# Editing a minibinder against a phosphopantetheinyl transferase

The target is a 4'-phosphopantetheinyl transferase family protein from Planctomonas.

Target sequence: MASIRFGDLLVSAVRLDDPLDDRASELHPVELRRAATFASGWDRDRFLGGRLAIRSFAANILSAAPRELVLDYSCRNCRSSGSIDHGRPGYSARRGGEPVRISLSRSGPWCAMVGAVGPGTTAVGIDVENSARVRFAGFDDVVLTAAERSSLAGIADPEATRVRARLWTRKEAFLKVLGTGLLREPSTVEASARNIEGIEVMDIDPRELGMPSGYTAAVAFSAGSLIESRRLG

Starting binder sequence: KKDEDDKEVRKLMKEVMKEMREIRKKGKRDIFGKKTRKEIMEEFQELLQKLSKKMDPEGGENFKNFVERFMRRFFFYDFDD

This is the structural model for those sequences.
């Protein structure tokens, strides 16, 4: 698995072909309960495989064994700690320390992951998609802003599909950074710029991740202050 | 005929998104009284299946996949992270 560094971000992708076998014992009951909501065994196995992959990825960033990680979900909308079946999944080392900043996205057999490896990044998000998946009636109405729809005027396939997929993956990555409890319609997000409402968004060539060129990928990250709010007031 | 079907699909997509927003507003748990998240998902899947049949097969499959990812985010806050 090649990991690619973009500033303080580490990005990697893996193909989830292997059966879970006895590695399933590394999965948390919350992850198993979440997996039960998938309709097909294939989708369930890919979800669980993705959780194993992101656990190993987080362990590498934290310089810890995967079994030494503690599941550390975060959700801004949660007032109590009773449920951990929602919010932003995360990990911290059993020895203590800050939770790692990570995100993952699955599409087909692929799992792409991003993690912050430096102090300048407070939140991260990644999205990957088979570009052809954006081809359906009504996509523009639910995903694109009016300006983005206008920018597609006169653009024919296959370029139109690539542009739609690029906008979609940027929006999804951005929303993952925002998504500490806030859900927002994609059609309200202007994704033509590299900075969206203070969050940086960057396209990733899928081939740099070892993924087929028919995929589209984007990462988003907070470029916010390193200074804690208490110090600045 | 196909253009009319596409127009109808776009209209229904907007109604589906509106309905999802209303479901989200109503709460975090047993939305609509005694219904569980699983039961709500199953009812929504039936609606999505009906809508996807008004599309060509590839488009219908893409639509269902898109909404399922979106639903996972809505109901489980699972951004595939």
């Amino acid at each position: 698995m090649a990991s690619i560094r973009f500033g303080d971000l580490l990005v990697s992708a893996v193909r989830l072909d292997d059966p879970l076998d006895d590695r399933a014992s590394e999965l948390h009951p919350v992850e198993l309960r979440r997996a039960a909501t998938f309709a097909s065994g294939w989708d369930r196995d890919r979800f669980l495989g993705g959780r194993l992959a992101i656990r190993s990825f987080a362990a590498n960033i934290l310089s810890a064994a995967p079994r030494e990680l503690v599941l550390d979900y975060s959700c801004r909308n949660c007032r109590s700690s009773g449920s951990i079946d929602h919010g932003r999944p995360g990990y911290s080392a059993r020895r203590g320390g800050e939770p790692v900043r990570i995100s993952l996205s699955r599409s087909g057999p692929w799992c792409a992951m991003v993690g912050a490896v430096g102090p300048g990044t407070t939140a991260v998000g990644i999205d990957v998609e088979n570009s052809a998946r954006v081809r359906f009636a009504g996509f523009d109405d639910v995903v694109l802003t009016a300006a983005e729809r206008s920018s597609l005027a006169g653009i024919a396939d296959p370029e139109a599909t690539r542009v739609r997929a690029r906008l979609w993956t940027r929006k999804e990555a951005f929303l993952k950074v925002l998504g500490t409890g806030l859900l927002r319609e994609p059609s309200t997000v202007e994704a033509s710029a590299r900075n969206i409402e203070g969050i940086e968004v960057m396209d990733i060539d899928p081939r740099e991740l070892g993924m087929p060129s028919g995929y589209t990928a984007a990462v988003a990250f907070s470029a916010g202050s390193l200074i804690e709010s208490r110090r600045l007031g | 005929k196909k253009d009319e079907d596409d127009k109808e699909v776009r209209k229904l997509m907007k109604e589906v998104m509106k309905e999802m927003r209303e479901i989200r507003k109503k709460g975090k748990r047993d939305i609509f009284g005694k219904k569980t998240r699983k039961e709500i998902m199953e009812e929504f899947q039936e609606l999505l299946q009906k809508l996807s049949k008004k599309m060509d097969p590839e488009g219908g499959e893409n639509f269902k996949n898109f909404v399922e990812r979106f639903m996972r985010r809505f109901f489980f806050y699972d951004f595939d992270d």

Every structure and binding outcome here is a computed prediction, with no laboratory measurement behind it.

## The third helix and its tail

The first mutant has methionine in place of Val67, histidine in place of Arg72 and phenylalanine in place of Asp81. Its predicted binding outlook is positive. The binder's Phe81 settles against target Phe38, which position 72 now only grazes, while Met67 finds no lasting partner. Pairing aromatic rings plausibly helps, though no edit is tested alone. This becomes the working design.

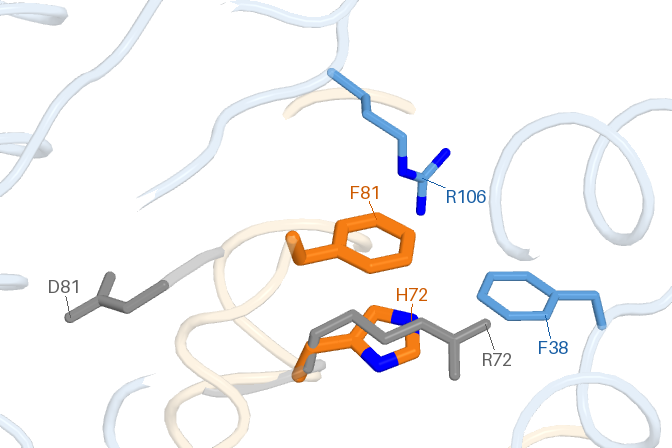
Phenylalanine replaces Asp81 and histidine replaces Arg72 near target Phe38 and Arg106 (blue), with the old side chains (gray) overlaid on the pose of the new (orange). The close-ups each come from a single predicted structure, whose polar contacts are dashed; the discussion ignores those that don't recur across predictions.

Next come histidine in place of Arg21, aspartate in place of Phe63 and tryptophan in place of Phe74. Predicted engagement wanes sharply, and the edits are dropped. This mutant cannot be placed reliably, so only the old contacts offer clues: binder Arg21 forms a salt bridge with target Glu185, and binder Phe63 rests on target Phe136, a poor neighbor for a charged aspartate.

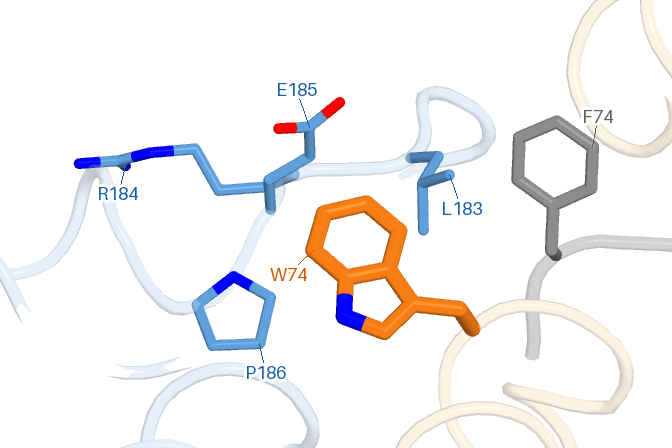
Tryptophan replaces Phe74, overlaid on the earlier pose near target Leu183, Glu185 and Pro186.

For valine in place of Phe74, leucine in place of Phe79 and tyrosine in place of Phe81, the computed verdict is neutral. Val74 reaches target Leu182, Leu79 keeps most of its predecessor's partners, and Tyr81 stays on target Phe38. Binder Asp80, however, loses its salt bridges to target Arg34 and Arg51. Gains and losses may cancel, and the working design stands.

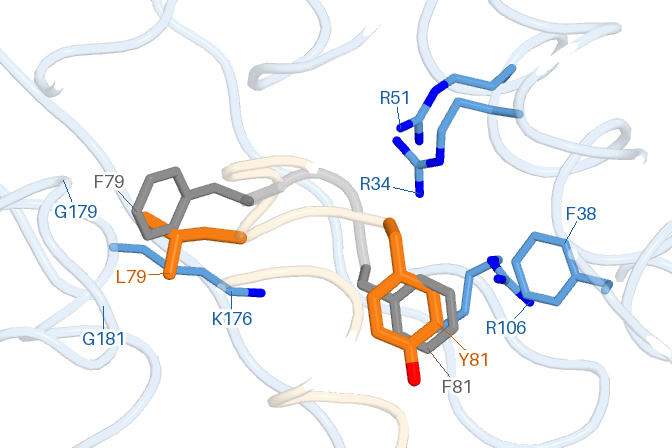
Leucine replaces Phe79 and tyrosine replaces Phe81 near target Phe38, Arg106 and Lys176.

Computed against the working design, glutamate in place of Asp6, arginine in place of Phe70 and isoleucine in place of Tyr77 are flat for binding. Arg70 lies along target Trp168, Leu182 and Pro186 and pairs with target Glu172, suiting its long stem and charged tip. Position 77 loses its backbone hydrogen bond to target Gly87, and Glu6 holds nothing steadily. None is kept.

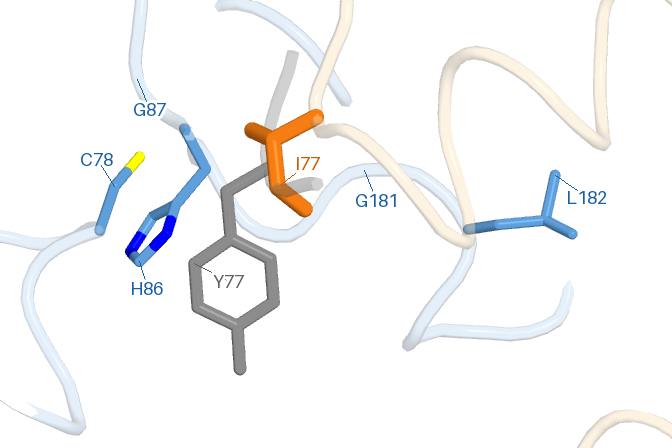
Isoleucine replaces Tyr77 near target His86 and Gly87.

The mutant with tryptophan in place of Val9, glutamine in place of Asp78 and serine in place of Asp80 is predicted to be affinity-reducing. Trp9 still meets target Ala137, but the tail gives up its salt bridges to target Arg34 and Arg51, and the binder shifts. Removing acids from this basic patch is a likely cause. The edits are discarded.

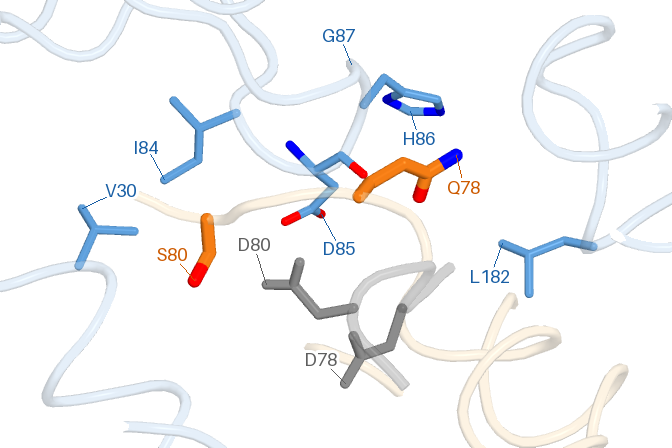
Serine replaces Asp80 and glutamine replaces Asp78 near target His86, Gly87 and Leu182, with the old binder overlaid on the new pose.

## The surface around target Phe136

With glutamine in place of Gly59 and tyrosine in place of Phe66, the predicted outlook is positive. Unlike glycine, Gln59 has a side chain to lay against target Phe136, and it hydrogen-bonds to the backbone of target Ala137. Tyr66 keeps target Phe136, Val143 and Trp168 and adds Val142. Either edit could be responsible, and both enter the working design.

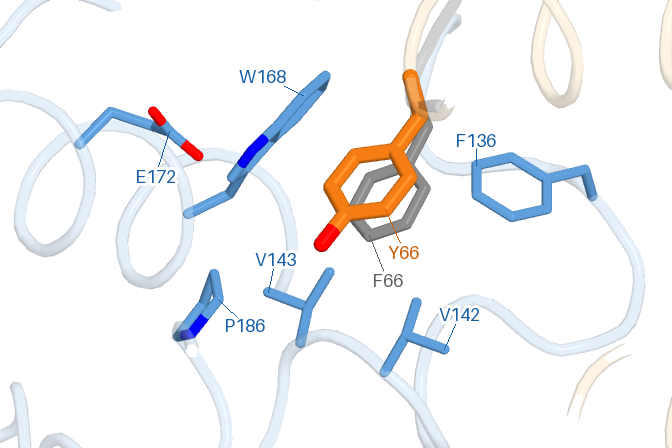
Tyrosine replaces Phe66 among target Phe136, Val142, Val143 and Trp168.

With phenylalanine in place of Met13, leucine in place of Gln45 and lysine in place of Arg73, modelled engagement wanes. Phe13 retains target Phe136, Gly138 and Val142, Lys73 still pairs with target Glu172, and Leu45 has no stable partner. The tail loses contacts with target Gly87, but the edited positions offer no clear explanation. The working design stays.

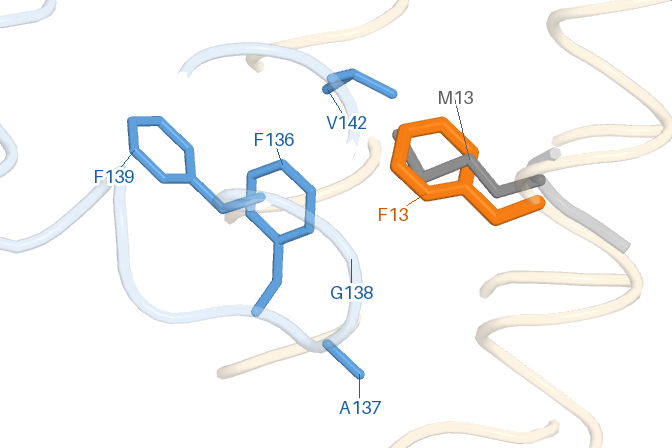
Phenylalanine replaces Met13 near target Phe136, Gly138 and Val142.

## Target Arg34 and Arg133

For glutamate in place of Asn65 and lysine in place of Asp78, the computed verdict is a large loss. Position 65 trades a hydrogen bond to target Glu129 for a salt bridge to target Arg133. Lys78 puts a positive charge beside target Arg34, where aspartate supplies an attracting one. Repulsion in this pose probably contributes, and neither edit is kept.

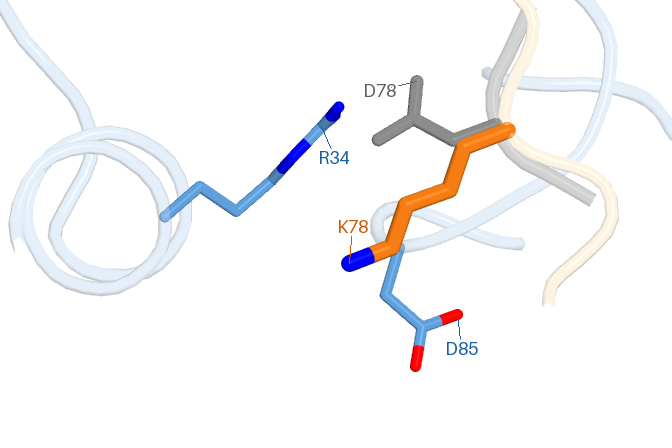
Lysine replaces Asp78 near target Arg34 and Asp85.

Aspartate in place of Asn62, arginine in place of Asp78 and tryptophan in place of Phe81 compute as strongly negative for binding. Asp62 pairs with target Arg133 but forfeits asparagine's hydrogen bonds to the backbone of target Ala132 and Arg135. Arg78 brings like charge close to target Arg34, and Trp81 leaves target Phe38. Any of these could hurt, and all are set aside.

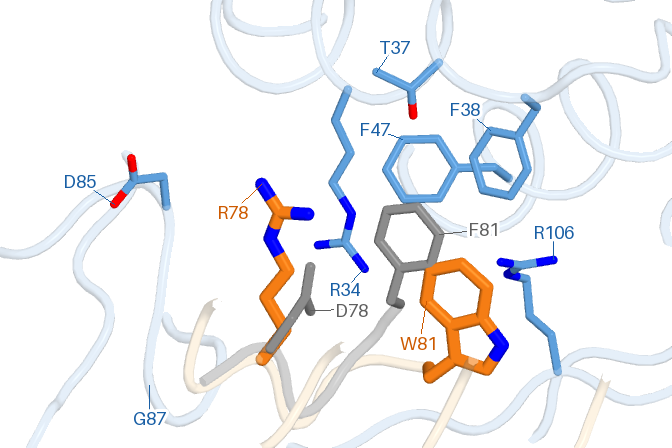
Tryptophan replaces Phe81 and arginine replaces Asp78 near target Arg34, Phe38 and Arg106.

## The helix face on target Trp168, and the adjoining tail

The mutant with phenylalanine in place of Tyr66, leucine in place of Phe70 and histidine in place of Arg73 is classed by prediction as affinity-reducing. Phe66 loses target Val142, and position 70 goes from resting on target Glu185 to skimming target Trp168. His73, shorter and usually uncharged, reduces the salt bridge with target Glu172 to a hydrogen bond. The face seems less well filled, and the edits are dropped.

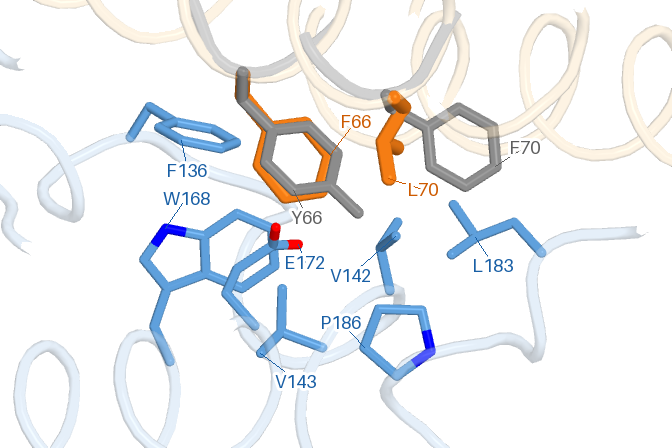
Phenylalanine replaces Tyr66 and leucine replaces Phe70 near target Val142, Trp168 and Glu172.

With phenylalanine in place of Tyr66 and lysine in place of each of Arg73, Asp78 and Phe79, the predicted outlook is positive. The binder repositions: Phe66 exchanges target Val142 for Phe139, and binder Phe70 gains target Val142 and Trp168. Lys73 keeps the bridge to target Glu172 and adds target Leu182. Lys79 meets target His86 instead of Gly87, Lys176 and Gly179.

Lys78 now lies against target Asn77 and bonds backbone to backbone with target Gly87. It apparently escapes target Arg34, which may explain why the same edit fares differently in different company. All four edits join the working design.

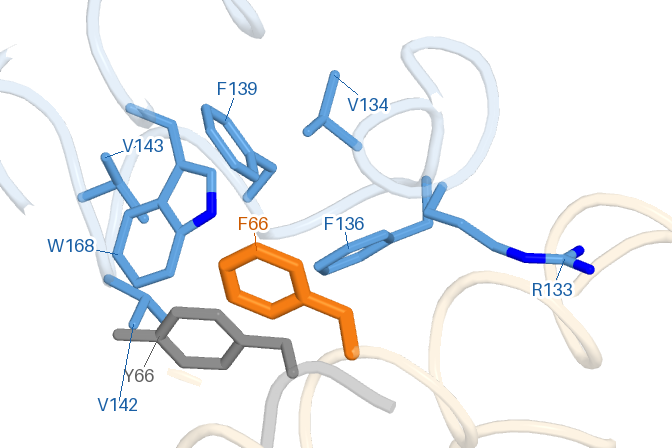
Phenylalanine replaces Tyr66 among target Phe136, Phe139, Val143 and Trp168.

With glutamate in place of Asn65 and valine in place of Phe70, predicted engagement wanes. Glu65 again forms a salt bridge with target Arg133. The binder moves, and Val70 keeps target Trp168 and Leu182 but loses Val142 and Pro186. Valine may be too short to span this hydrophobic patch, though Glu65 could share the blame. Neither is retained.

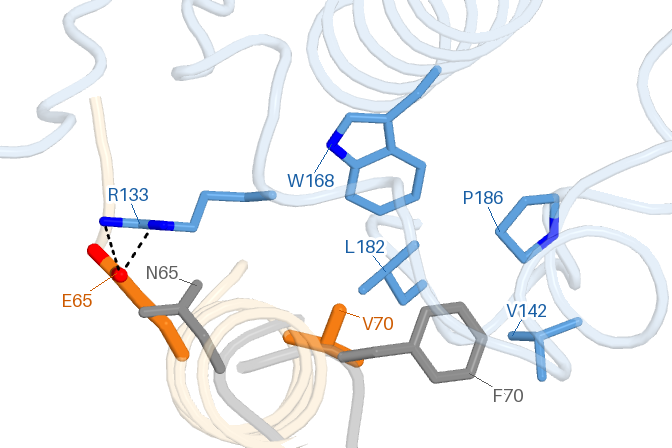
Valine replaces Phe70 and glutamate replaces Asn65 near target Arg133, Val142, Trp168 and Pro186.

For valine in place of Phe70, glutamine in place of Lys78, aspartate in place of Lys79 and leucine in place of Phe81, the computed verdict is a large loss. In an altered pose, Val70 holds only target Trp168. The edited tail residues let go of target Asn77, His86, Gly87 and Arg88, and a salt bridge from Asp79 to target Arg34 apparently cannot compensate. The working design is unchanged.

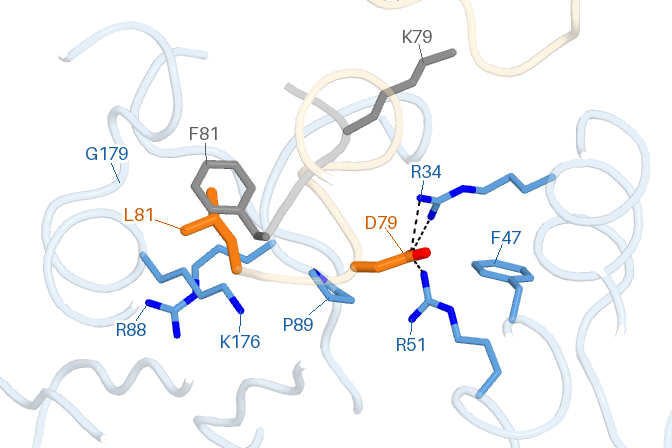
Leucine replaces Phe81 and aspartate replaces Lys79 near target Arg34, Arg88 and Lys176.

## The polar rim

Computed against the working design, glutamine in place of Asn62 and glycine in place of Arg69 are flat for binding. Gln62 touches target Ala132 and Arg133 without asparagine's hydrogen bonds, and Gly69 gives up the salt bridge to target Glu129. New bridges from binder Asp80 to target Arg34 and Arg51 may offset this. The edits are not adopted.

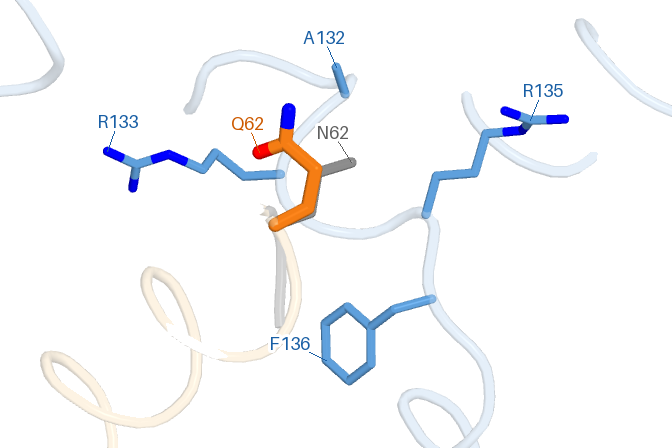
Glutamine replaces Asn62 near target Ala132, Arg133 and Arg135.

The mutant with methionine in place of Lys38 and lysine in place of Arg69 is predicted to be affinity-neutral. Binder position 38 has no lasting contact either way, and Lys69 only brushes target Glu129, again suggesting that this salt bridge is dispensable. The working design stands.

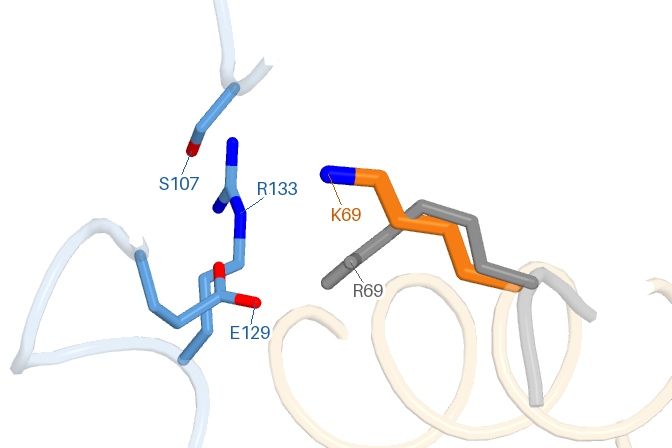
Lysine replaces Arg69 near target Ser107, Glu129 and Arg133.

With histidine in place of Arg21, isoleucine in place of both Arg24 and Gln59, and alanine in place of Lys73, the predicted outlook is strongly negative. Positions 21 and 73 lose their salt bridges to target Glu185 and Glu172. The isoleucine side chains cannot hydrogen-bond, so position 24 releases the backbone of target Leu182 and Leu183, and position 59 that of target Ala137. The binder shifts, and these losses probably add up. None is carried forward.

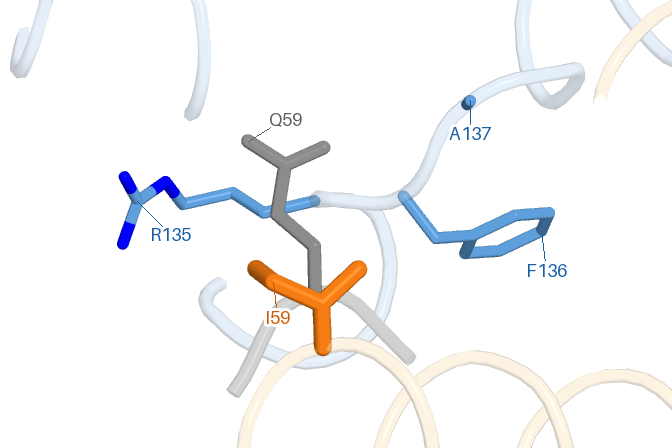
Isoleucine replaces Gln59 near target Arg135, Phe136 and Ala137.

With lysine in place of Arg69 and glycine in place of Asp80, predicted engagement persists about unchanged. Here Lys69 preserves the bridge to target Glu129, and binder Asp80 has no steady partner to lose in the current pose. These edits are also left out.

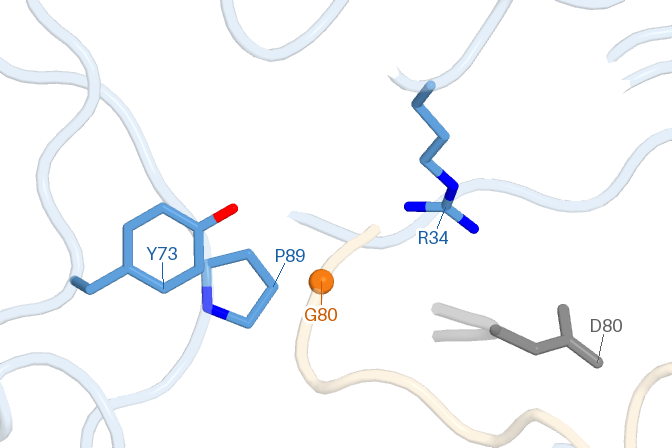
Glycine replaces Asp80 near target Arg34, Tyr73 and Pro89, with the old binder overlaid on the new pose.

## The whole interface

The best design carries Gln59, Met67, His72, Lys73, Lys78, Lys79 and Phe81, with position 66 back at phenylalanine. It is predicted to bind far better than the starting binder, and its interface is modelled with confidence.

Final binder sequence: KKDEDDKEVRKLMKEVMKEMREIRKKGKRDIFGKKTRKEIMEEFQELLQKLSKKMDPEQGENFKNFMERFMHKFFFYKKDF

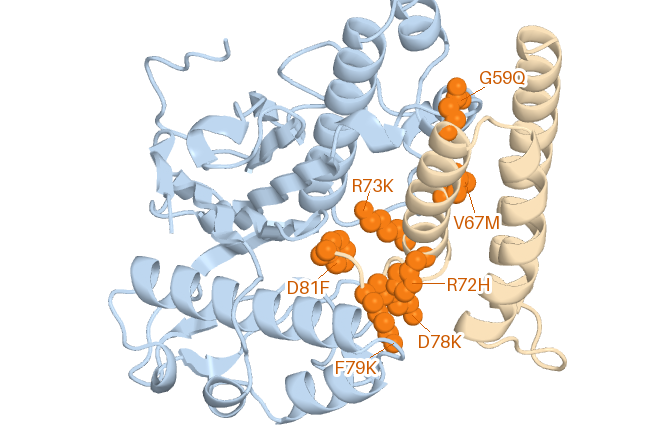
The final complex shows the target in pale blue, the binder in pale orange and side chains that differ from the start as orange spheres.

The predictions favor a broad hydrophobic center, with binder Phe63, Phe66 and Phe70 covering target Phe136, Phe139, Val142, Val143 and Trp168, supported by binder methionines 13, 17 and 67. Position 66 accepts phenylalanine or tyrosine. Position 70 appears to need reach: arginine is tolerated, whereas every mutant with leucine or valine there fares worse.

Around that center, they favor long basic side chains at binder positions 21 and 73, facing target Glu185 and Glu172, and hydrogen-bond donors at 24 and 59, facing the target backbone. Binder position 62 seems to suit a neutral amide, while 69 is permissive. The favored tail follows target His86, Gly87 and Arg88, with lysines at 78 and 79 and phenylalanine at 81.

Since edits always come in groups, the cautions are inferences too. The predictions disfavor acids at binder positions 62, 63 and 65, stripping several rim bonds at once, and leaving a positive charge against target Arg34. The best charge for the tail appears to depend on where it settles.